# Designing a nanobody against bacterial ribosomal protein uS11

Our target was the bacterial small ribosomal subunit protein uS11: MARPQRTRRDRRTARKEKKNVPTGQVHIHASFNNTIVTITDLQGNTLCWASSGSAGFKGSRKSTPFAGQLAAQSAAQTARADFNMREVDVFVKGPGPGRESSVRSVQAAGLIVRSITDITPLPHNGCRPPKKRRV

Our starting nanobody, numbered sequentially like the target, was this: EVQLVESGGGLVQPGGSLRLSCAASGRTSSISSMGWFRQAPGQEREFVALIVLSDGDTDYSDSAKGRFTISRDNAKNTVYLQMNSLKPEDTGVYFCAAEVLDRRLSNYWGQGTQVTVSS

Here is the predicted structure of the unmutated complex.
């Protein structure tokens, strides 16, 4: 586990006291096109987030299980390093390809998963796949 | 470090439009993605839109798709959120966010700009 880096950065140049959030929530938005993983405290206040877009920063496609895995790994590692998070309740929304890989990555990054709740609305009218116009 | 400053919020009637801006300063060359989140009172901050700075690729939440467009101005390290067909449920504080790749992932946030959609 990474040691807190002191250092340098925070969200504002002013002092912001370091938060210690040992129990939090992981919110996984797994749409057909992307996976967004957001880490919150138990009140739902966002602490950090990662996207499958970051996983595609090196030219990879964002709509793969691997991209979702990287998003979840990055967010979970940050939660552990910056907020001393140890355990989480996981909320998953969406049927996208990064859905299961993201949950597994949260566990693999060392967060204890207390519960997993699927909050996906039951799709009936289906979302159309986005047009492929990315270049 | 990265500082983010949002602008462009305001009051608008349902069906109206707003354009939010977020100017990034500081170590902006490290930013891999920028995006927008929103938060209504008493609710969690939810993802709205993302743009990947290396290739300009974009992503949206289900509620934003088709109505909102994220874009950027490469020369100014500024991203925009064009919000069309606004609904009362879009009301909230909109936060600009930046995803920075360093030896590990770090997030930066602006202070937020209020958007109110009300008749």
């Amino acid at each position: 586990m990474a040691r807190p880096q002191r250092t340098r950065r925070d969200r504002r140049t002013a002092r912001k006291e370091k938060k210690n959030v040992p129990t939090g929530q992981v919110h996984i938005h797994a749409s057909f096109n992307n996976t967004i993983v957001t880490i919150t405290d138990l009140q739902g206040n966002t602490l950090c987030w990662a996207s499958s877009g970051s996983a595609g920063f090196k030219g990879s496609r964002k709509s793969t299980p691997f991209a979702g895995q990287l998003a979840a790994q990055s967010a979970a590692q940050t939660a552990r390093a910056d907020f001393n998070m140890r355990e989480v309740d996981v909320f998953v929304k969406g049927p996208g390809p990064g859905r299961e890989s993201s949950v597994r990555s949260v566990q693999a990054a060392g967060l204890i998963v207390r519960s997993i709740t699927d909050i996906t609305p039951l799709p009936h009218n289906g979302c159309r796949p986005p047009k492929k116009r990315r270049v | 470090e990265v500082q983010l400053v949002e602008s462009g919020g305001g009051l608008v009637q349902p069906g109206g439009s707003l354009r939010l801006s977020c100017a990034a300063s500081g170590r902006t060359s490290s930013i891999s993605s920028m995006g927008w989140f929103r938060q209504a009172p008493g609710q969690e901050r939810e993802f709205v839109a993302l743009i990947v700075l290396s290739d300009g690729d974009t992503d949206y939440s289900d509620s934003a798709k088709g109505r909102f467009t994220i874009s950027r101005d490469n020369a100014k390290n500024t991203v925009y959120l064009q919000m069309n067909s606004l609904k009362p449920e879009d009301t909230g504080v909109y936060f600009c966010a930046a995803e920075v790749l360093d030896r590990r992932l770090s997030n930066y946030w602006g202070q937020g700009t209020q958007v109110t959609v009300s008749s």

Every structure and every effect on binding here came from a computer model's assessment of the interface, and none was measured.

## The CDR2 loop and the CDR3 contacts

We began with tryptophan in place of Ser32, histidine in place of Ser54 and phenylalanine in place of Asp57. The nanobody's Ser32 had grazed target Ser54, its own Ser54 had rested on target Phe57, and its Asp57 had formed a salt bridge with target Lys62. This variant was predicted to bind more loosely. It had no reliable pose, so contacts could not tell us why.

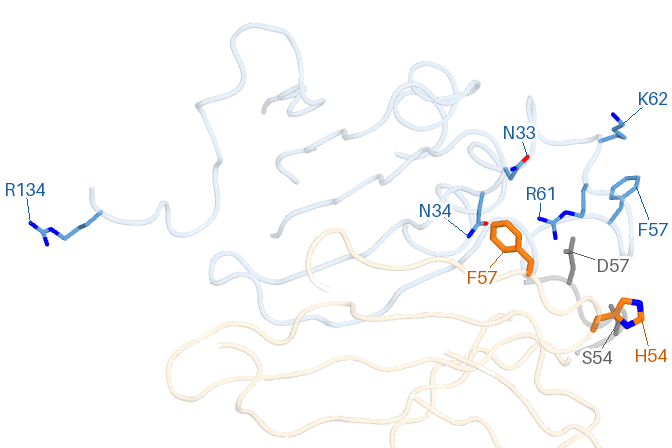
Phenylalanine in place of Asp57 and histidine in place of Ser54, with old side chains gray, new ones orange, and target residues, including Phe57 and Lys62, blue. Each close-up shows one of several predicted models, with close polar atoms joined by dashes; a bond that most other predictions lack is treated as absent in the text.

From the start again, we tried valine in place of Ala97, threonine in place of Glu99 and isoleucine in place of Asn107. All three originals had touched target Trp49, with Asn107 hydrogen-bonding to its backbone and Glu99 to target Ser51 and Ser54. Under these mutations, predicted affinity moved sharply downward. No dependable pose emerged, perhaps because those bonds were lost.

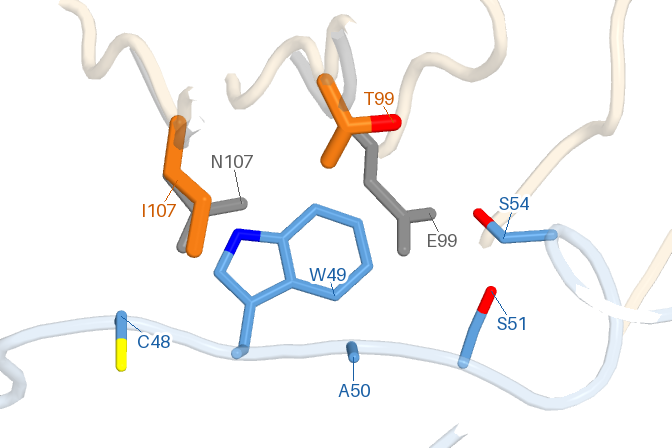
Threonine in place of Glu99 and isoleucine in place of Asn107, overlaid on the earlier pose beside target Trp49 and Ser51.

Next came isoleucine in place of Leu50, threonine in place of Val52 and tyrosine in place of Leu101. Leu50 had leaned on target Trp49 and Val52 on target Gly53, while Leu101 had no regular partner. The predicted outcome for binding was an improvement, making this the best design so far.

The pose shifted. Ile50 reached target Ile36 as well as Trp49, while Thr52 and Tyr101 made only glancing contacts. Elsewhere, Ser32 settled against target Ser54 and Glu99 against target Ser51. Isoleucine branches nearer the backbone than leucine and may have fitted this hydrophobic patch better, though it was never tested alone.

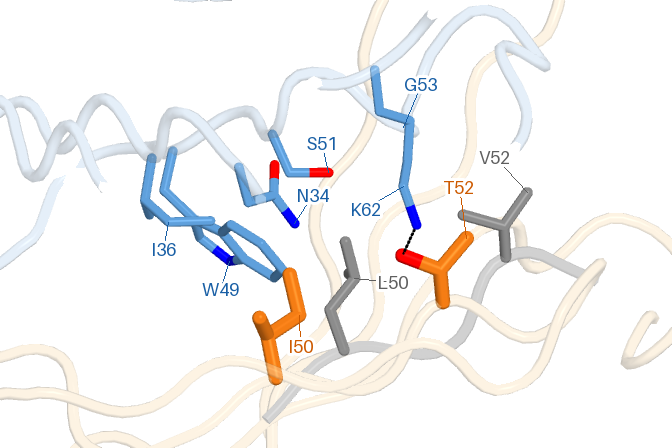
Isoleucine in place of Leu50 and threonine in place of Val52, near target Ile36, Trp49 and Lys62.

On that new design we put tryptophan in place of Asp55, glutamine in place of Tyr101 and leucine in place of Asn107. Asp55 had paired with target Lys62 and bonded to target Gly59's backbone, Tyr101 had brushed target Ser54 and Ser74, and Asn107 had held target Trp49. The combination greatly impaired modelled binding and left the pose uncertain. Losing a salt bridge and backbone hydrogen bonds together was a plausible cause.

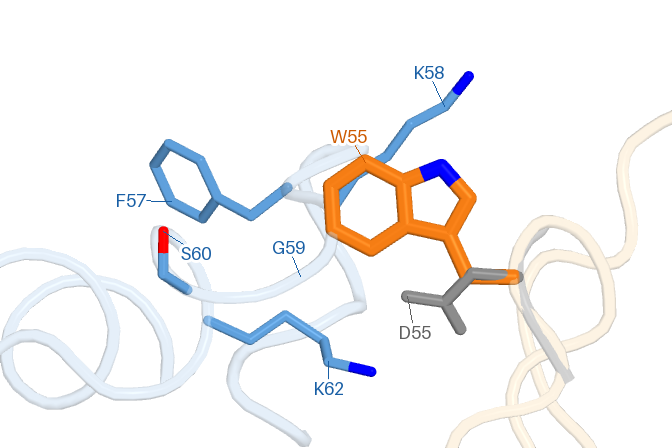
Tryptophan in place of Asp55, overlaid on the earlier pose near target Gly59 and Lys62.

## The target strands around His29 and Trp49

Then we tried arginine in place of the nanobody's Ser54, glutamate in place of Asp59 and phenylalanine in place of Leu105. The serine had grazed target Lys58, Asp59 had hydrogen-bonded to target His29 and Ser31, and Leu105 had lain against target Ala50 and Ser74. This variant was expected to bind more loosely than the best design so far.

Glu59 kept both bonds, Arg54 bonded to target Phe57's backbone, Phe105 additionally reached target Trp49, and Asp62 paired with target Lys93. But Phe47 lost its packing against target His29, as did Glu99 against target Ser51. The larger side chains may have added contacts at the expense of overall fit.

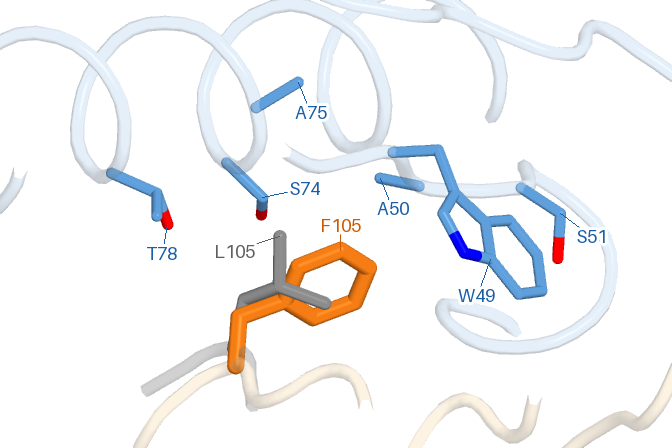
Phenylalanine in place of Leu105, beside target Trp49, Ala50 and Ser74.

Another variant carried threonine in place of Ser32, asparagine in place of Asp59 and phenylalanine in place of Asn107. The originals had met the target at Ser54, around His29 and at Trp49, respectively. Computed affinity fell steeply, with no trustworthy pose. One suspect was phenylalanine, whose ring cannot reproduce asparagine's hydrogen bond.

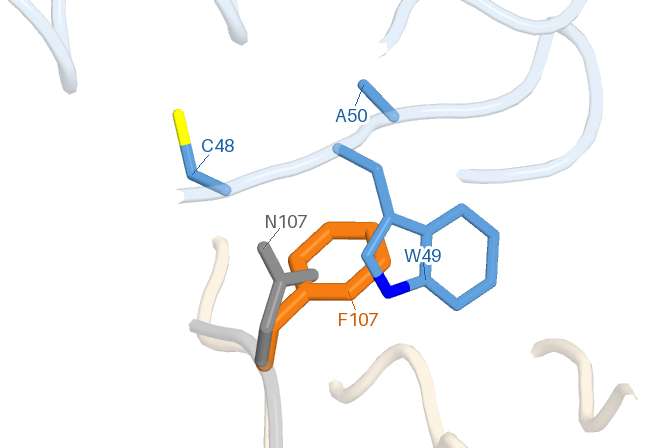
Phenylalanine in place of Asn107, overlaid on the earlier pose beside target Cys48, Trp49 and Ala50.

What about alanine in place of Ser32, tyrosine in place of Glu99 and asparagine in place of Tyr101? All three originals had touched target Ser54, and Glu99 had also run along target Trp49 to Ser51. The predicted outcome was a large decline. The nanobody could not be placed reliably, possibly because a bulky ring could not mimic a carboxylate bonding to two serines.

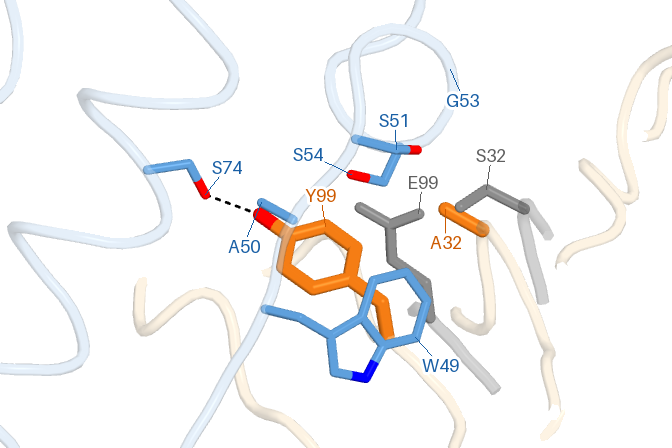
Tyrosine in place of Glu99 and alanine in place of Ser32, near target Ser51 and Ser54.

We then put asparagine in place of Ser32, leucine in place of Ile50 and isoleucine in place of Tyr101. Ile50 had spanned target Ile36 and Trp49, and the other two had touched target Ser54. This set impaired predicted binding. In a shifted pose, Ile101 rested on target Ser54, but Asn32 had no lasting contact and Leu50 missed target Ile36. That echoed the starting leucine and supported, without proving, a preference for isoleucine at 50.

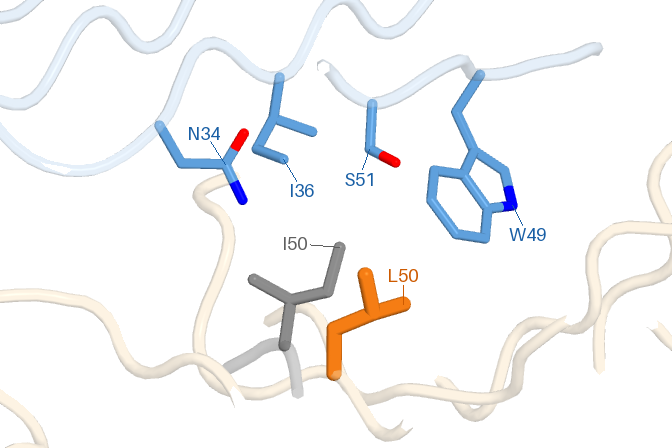
Leucine in place of Ile50, beside target Ile36 and Trp49.

## CDR3 and the neighboring target helices

Next were valine in place of Ala97, tyrosine in place of Leu105 and serine in place of Asn107. Ala97 and Asn107 had contacted target Trp49, and Leu105 target Ala50 and Ser74. This variant was predicted to bind far more loosely. Without a credible pose, we could only guess that valine and tyrosine crowded the site, or that serine was too short.

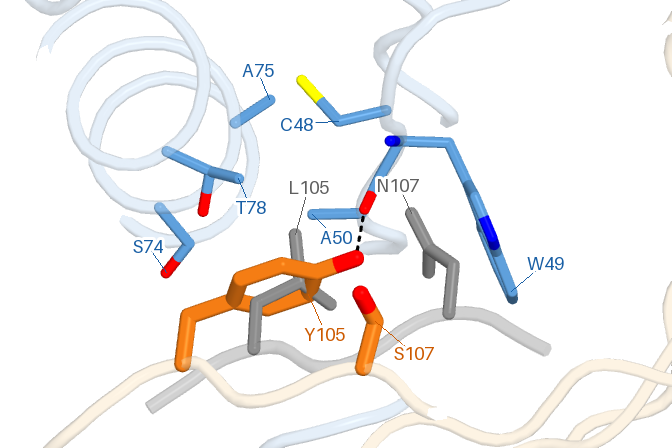
Tyrosine in place of Leu105 and serine in place of Asn107, near target Trp49, Ala50 and Ser74.

We also tried valine in place of Ala98, asparagine in place of Tyr101 and glutamine in place of Asn107. Ala98 had skimmed target Trp49, Tyr101 had skimmed two target serines, and Asn107 had made its backbone bond. Modelled affinity dropped a long way, and the pose was unresolved. Glutamine keeps the amide but adds a carbon, so length may have mattered as well as chemistry.

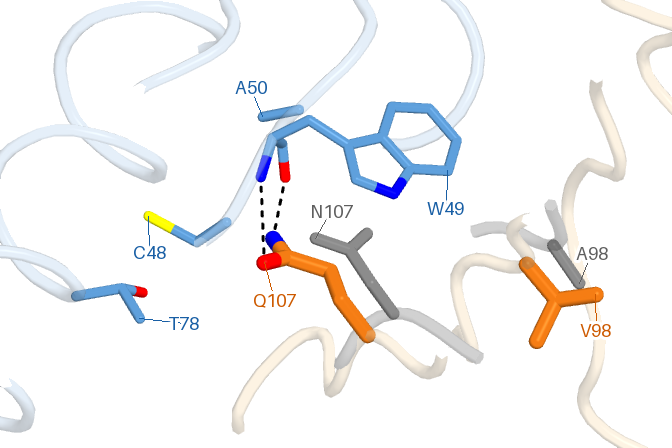
Glutamine in place of Asn107 and valine in place of Ala98, near target Cys48 and Trp49.

Then came tyrosine in place of Ser32, glutamine in place of Arg104 and glycine in place of Asn107. Arg104 had formed a salt bridge with target Asp82, while the others had met target Ser54 and Trp49. The computed result was a severe decline, with no convincing pose. Every variant lacking Asn107 had gone this way, which pointed to that residue, although other mutations always came along.

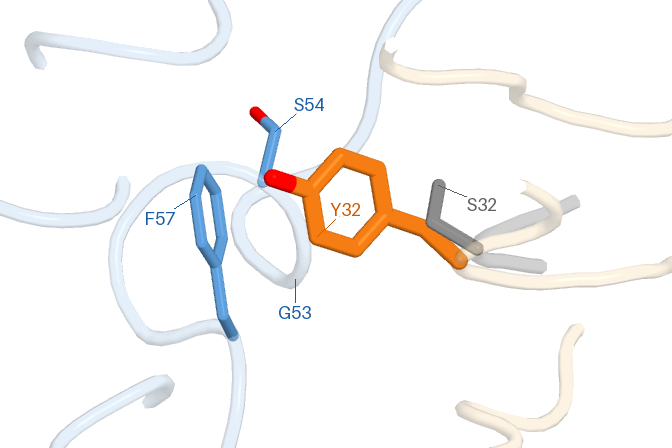
Tyrosine in place of Ser32, near target Gly53, Ser54 and Phe57.

The next variant had aspartate in place of the nanobody's Ser54, leucine in place of Tyr101 and glycine in place of Leu105. The first two originals had touched the target only lightly, whereas Leu105 had sat against target Ala50 and Ser74. These mutations badly impaired predicted binding.

Asp54 gained a salt bridge to target Lys58 and Leu101 rested on target Ser54, but Gly105 made scant contact and Arg104 lost target Asp82. Glycine probably removed hydrophobic packing and loosened the loop.

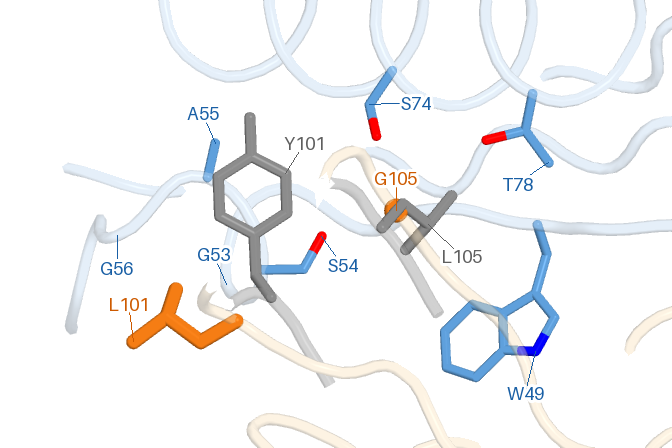
Glycine in place of Leu105 and leucine in place of Tyr101, near target Ser54, Ser74 and Thr78.

We moved to glutamine in place of Ser32, serine in place of Ile50 and phenylalanine in place of Glu99. Ser32 had touched target Ser54, Ile50 had covered target Ile36 and Trp49, and Glu99 had bonded to target Ser51 and Ser54. This nanobody was expected to bind much more loosely. It had no reliable pose, perhaps because a polar residue now faced the hydrophobic patch and a hydrophobic one faced the serines.

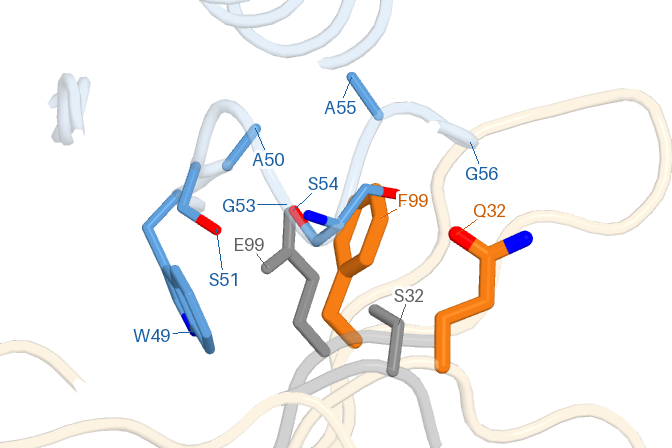
Phenylalanine in place of Glu99 and glutamine in place of Ser32, near target Trp49, Ser51 and Ser54.

## CDR1 and the edges of the interface

Next we put alanine in place of Gly35, isoleucine in place of Leu53 and leucine in place of Ser106. None of the originals had consistently touched the target. Under these mutations, predicted affinity moved upward, and we carried all three forward. Only Ala35 gained a contact, against target Trp49. Its methyl group may have filled a small gap, though the other two could have helped indirectly.

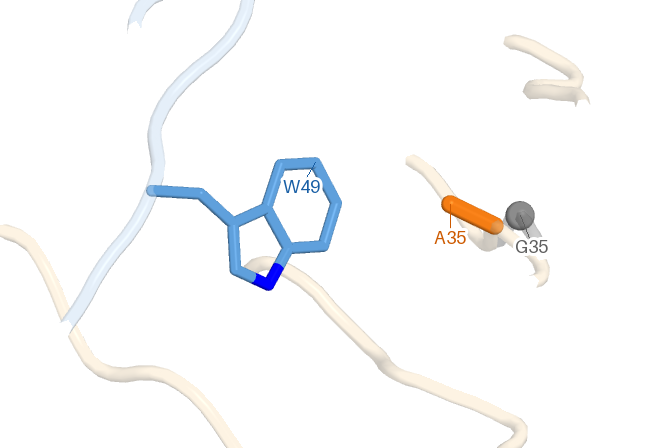
Alanine in place of Gly35, beside target Trp49.

To that design we added valine in place of Met34, glycine in place of Asp57 and lysine in place of Tyr101. Met34 had no regular target partner, Asp57 had paired with target Lys62, and Tyr101 by now rested on target Ser54. The predicted outcome was an improvement, and this became the best design so far. Val34 and Gly57 made no lasting contact, and Lys101 merely grazed target Ser54, so the contacts did not explain the gain.

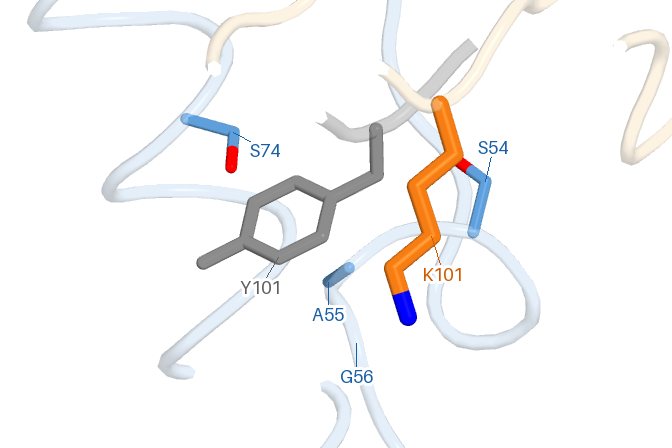
Lysine in place of Tyr101, near target Ser54 and Ser74.

From there we tried histidine in place of Ser32, asparagine in place of Ser33 and glycine in place of Ala97. Ser32 had leaned on target Ser54, Ser33 had brushed target Trp49 and Ser51, and Ala97 had pressed against that tryptophan. The set strongly impaired computed binding. Asn33 gained a hydrogen bond to target Ser51, but His32 lost contact, Gly97 scarcely reached target Trp49, and Asp59 lost its bond to target His29. Those losses probably outweighed the new bond.

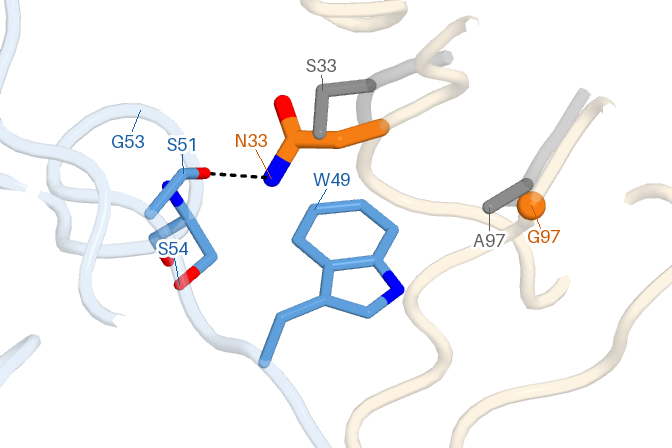
Asparagine in place of Ser33 and glycine in place of Ala97, near target Trp49 and Ser51.

Another variant had asparagine in place of Ser32, glycine in place of Ala35 and lysine in place of Leu106. Ser32 and Ala35 had rested on target Ser54 and Trp49, respectively, while Leu106 had no steady partner. It was predicted to bind more loosely. Asn32 and Gly35 kept only faint contacts and Lys106 found none, suggesting that the snug fit of serine and alanine had mattered.

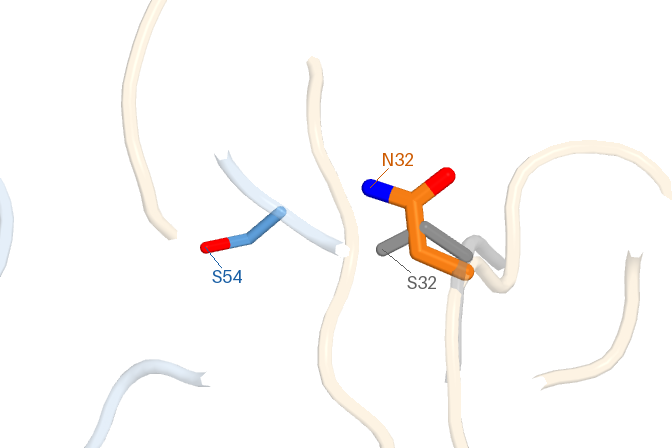
Asparagine in place of Ser32, beside target Ser54.

## The whole interface

The best design overall carried Val34, Ala35, Ile50, Thr52, Ile53, Gly57, Lys101 and Leu106: EVQLVESGGGLVQPGGSLRLSCAASGRTSSISSVAWFRQAPGQEREFVAIITISDGGTDYSDSAKGRFTISRDNAKNTVYLQMNSLKPEDTGVYFCAAEVKDRRLLNYWGQGTQVTVSS

It was predicted to bind far better than the start, with moderate confidence in the modelled interface.

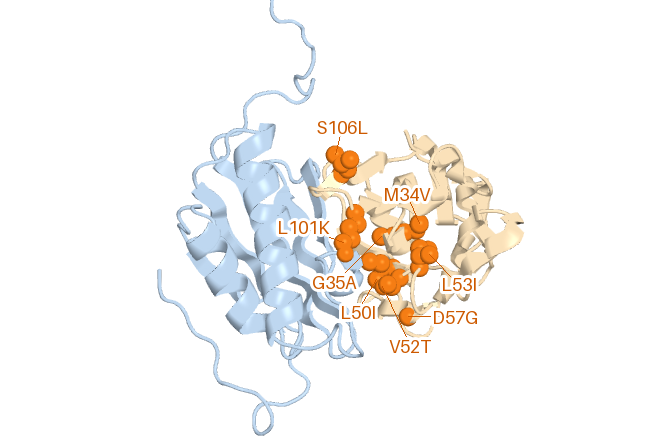
The final complex, with the target pale blue, the nanobody pale orange and side chains that differ from the start as orange spheres.

So what did this target want? The predictions favored a close hydrophobic fit around target Trp49, with small alanines at nanobody positions 35 and 97, aromatic Phe37 and Trp109, and branched Ile50. Nearby, Phe47 covered target His29 and Ile36, and Leu105 met target Ala50 and Ser74.

Around that core they favored well-placed polar side chains, especially Asn107 for target Trp49's backbone and Glu99 for target Ser51 and Ser54. Small Ser32 sat alongside, and Asp59 bonded to target His29 and Ser31. Asp55, Asp62 and Arg104 supplied opposite charges for target Lys62, Lys93 and Asp82.

The predictions argued against replacing the nanobody's Asn107, Glu99 or Ser32, or resizing its Ala97 or Leu105, although these lessons all came from grouped mutations. They also argued against gaining a hydrogen bond or salt bridge at the cost of the central packing.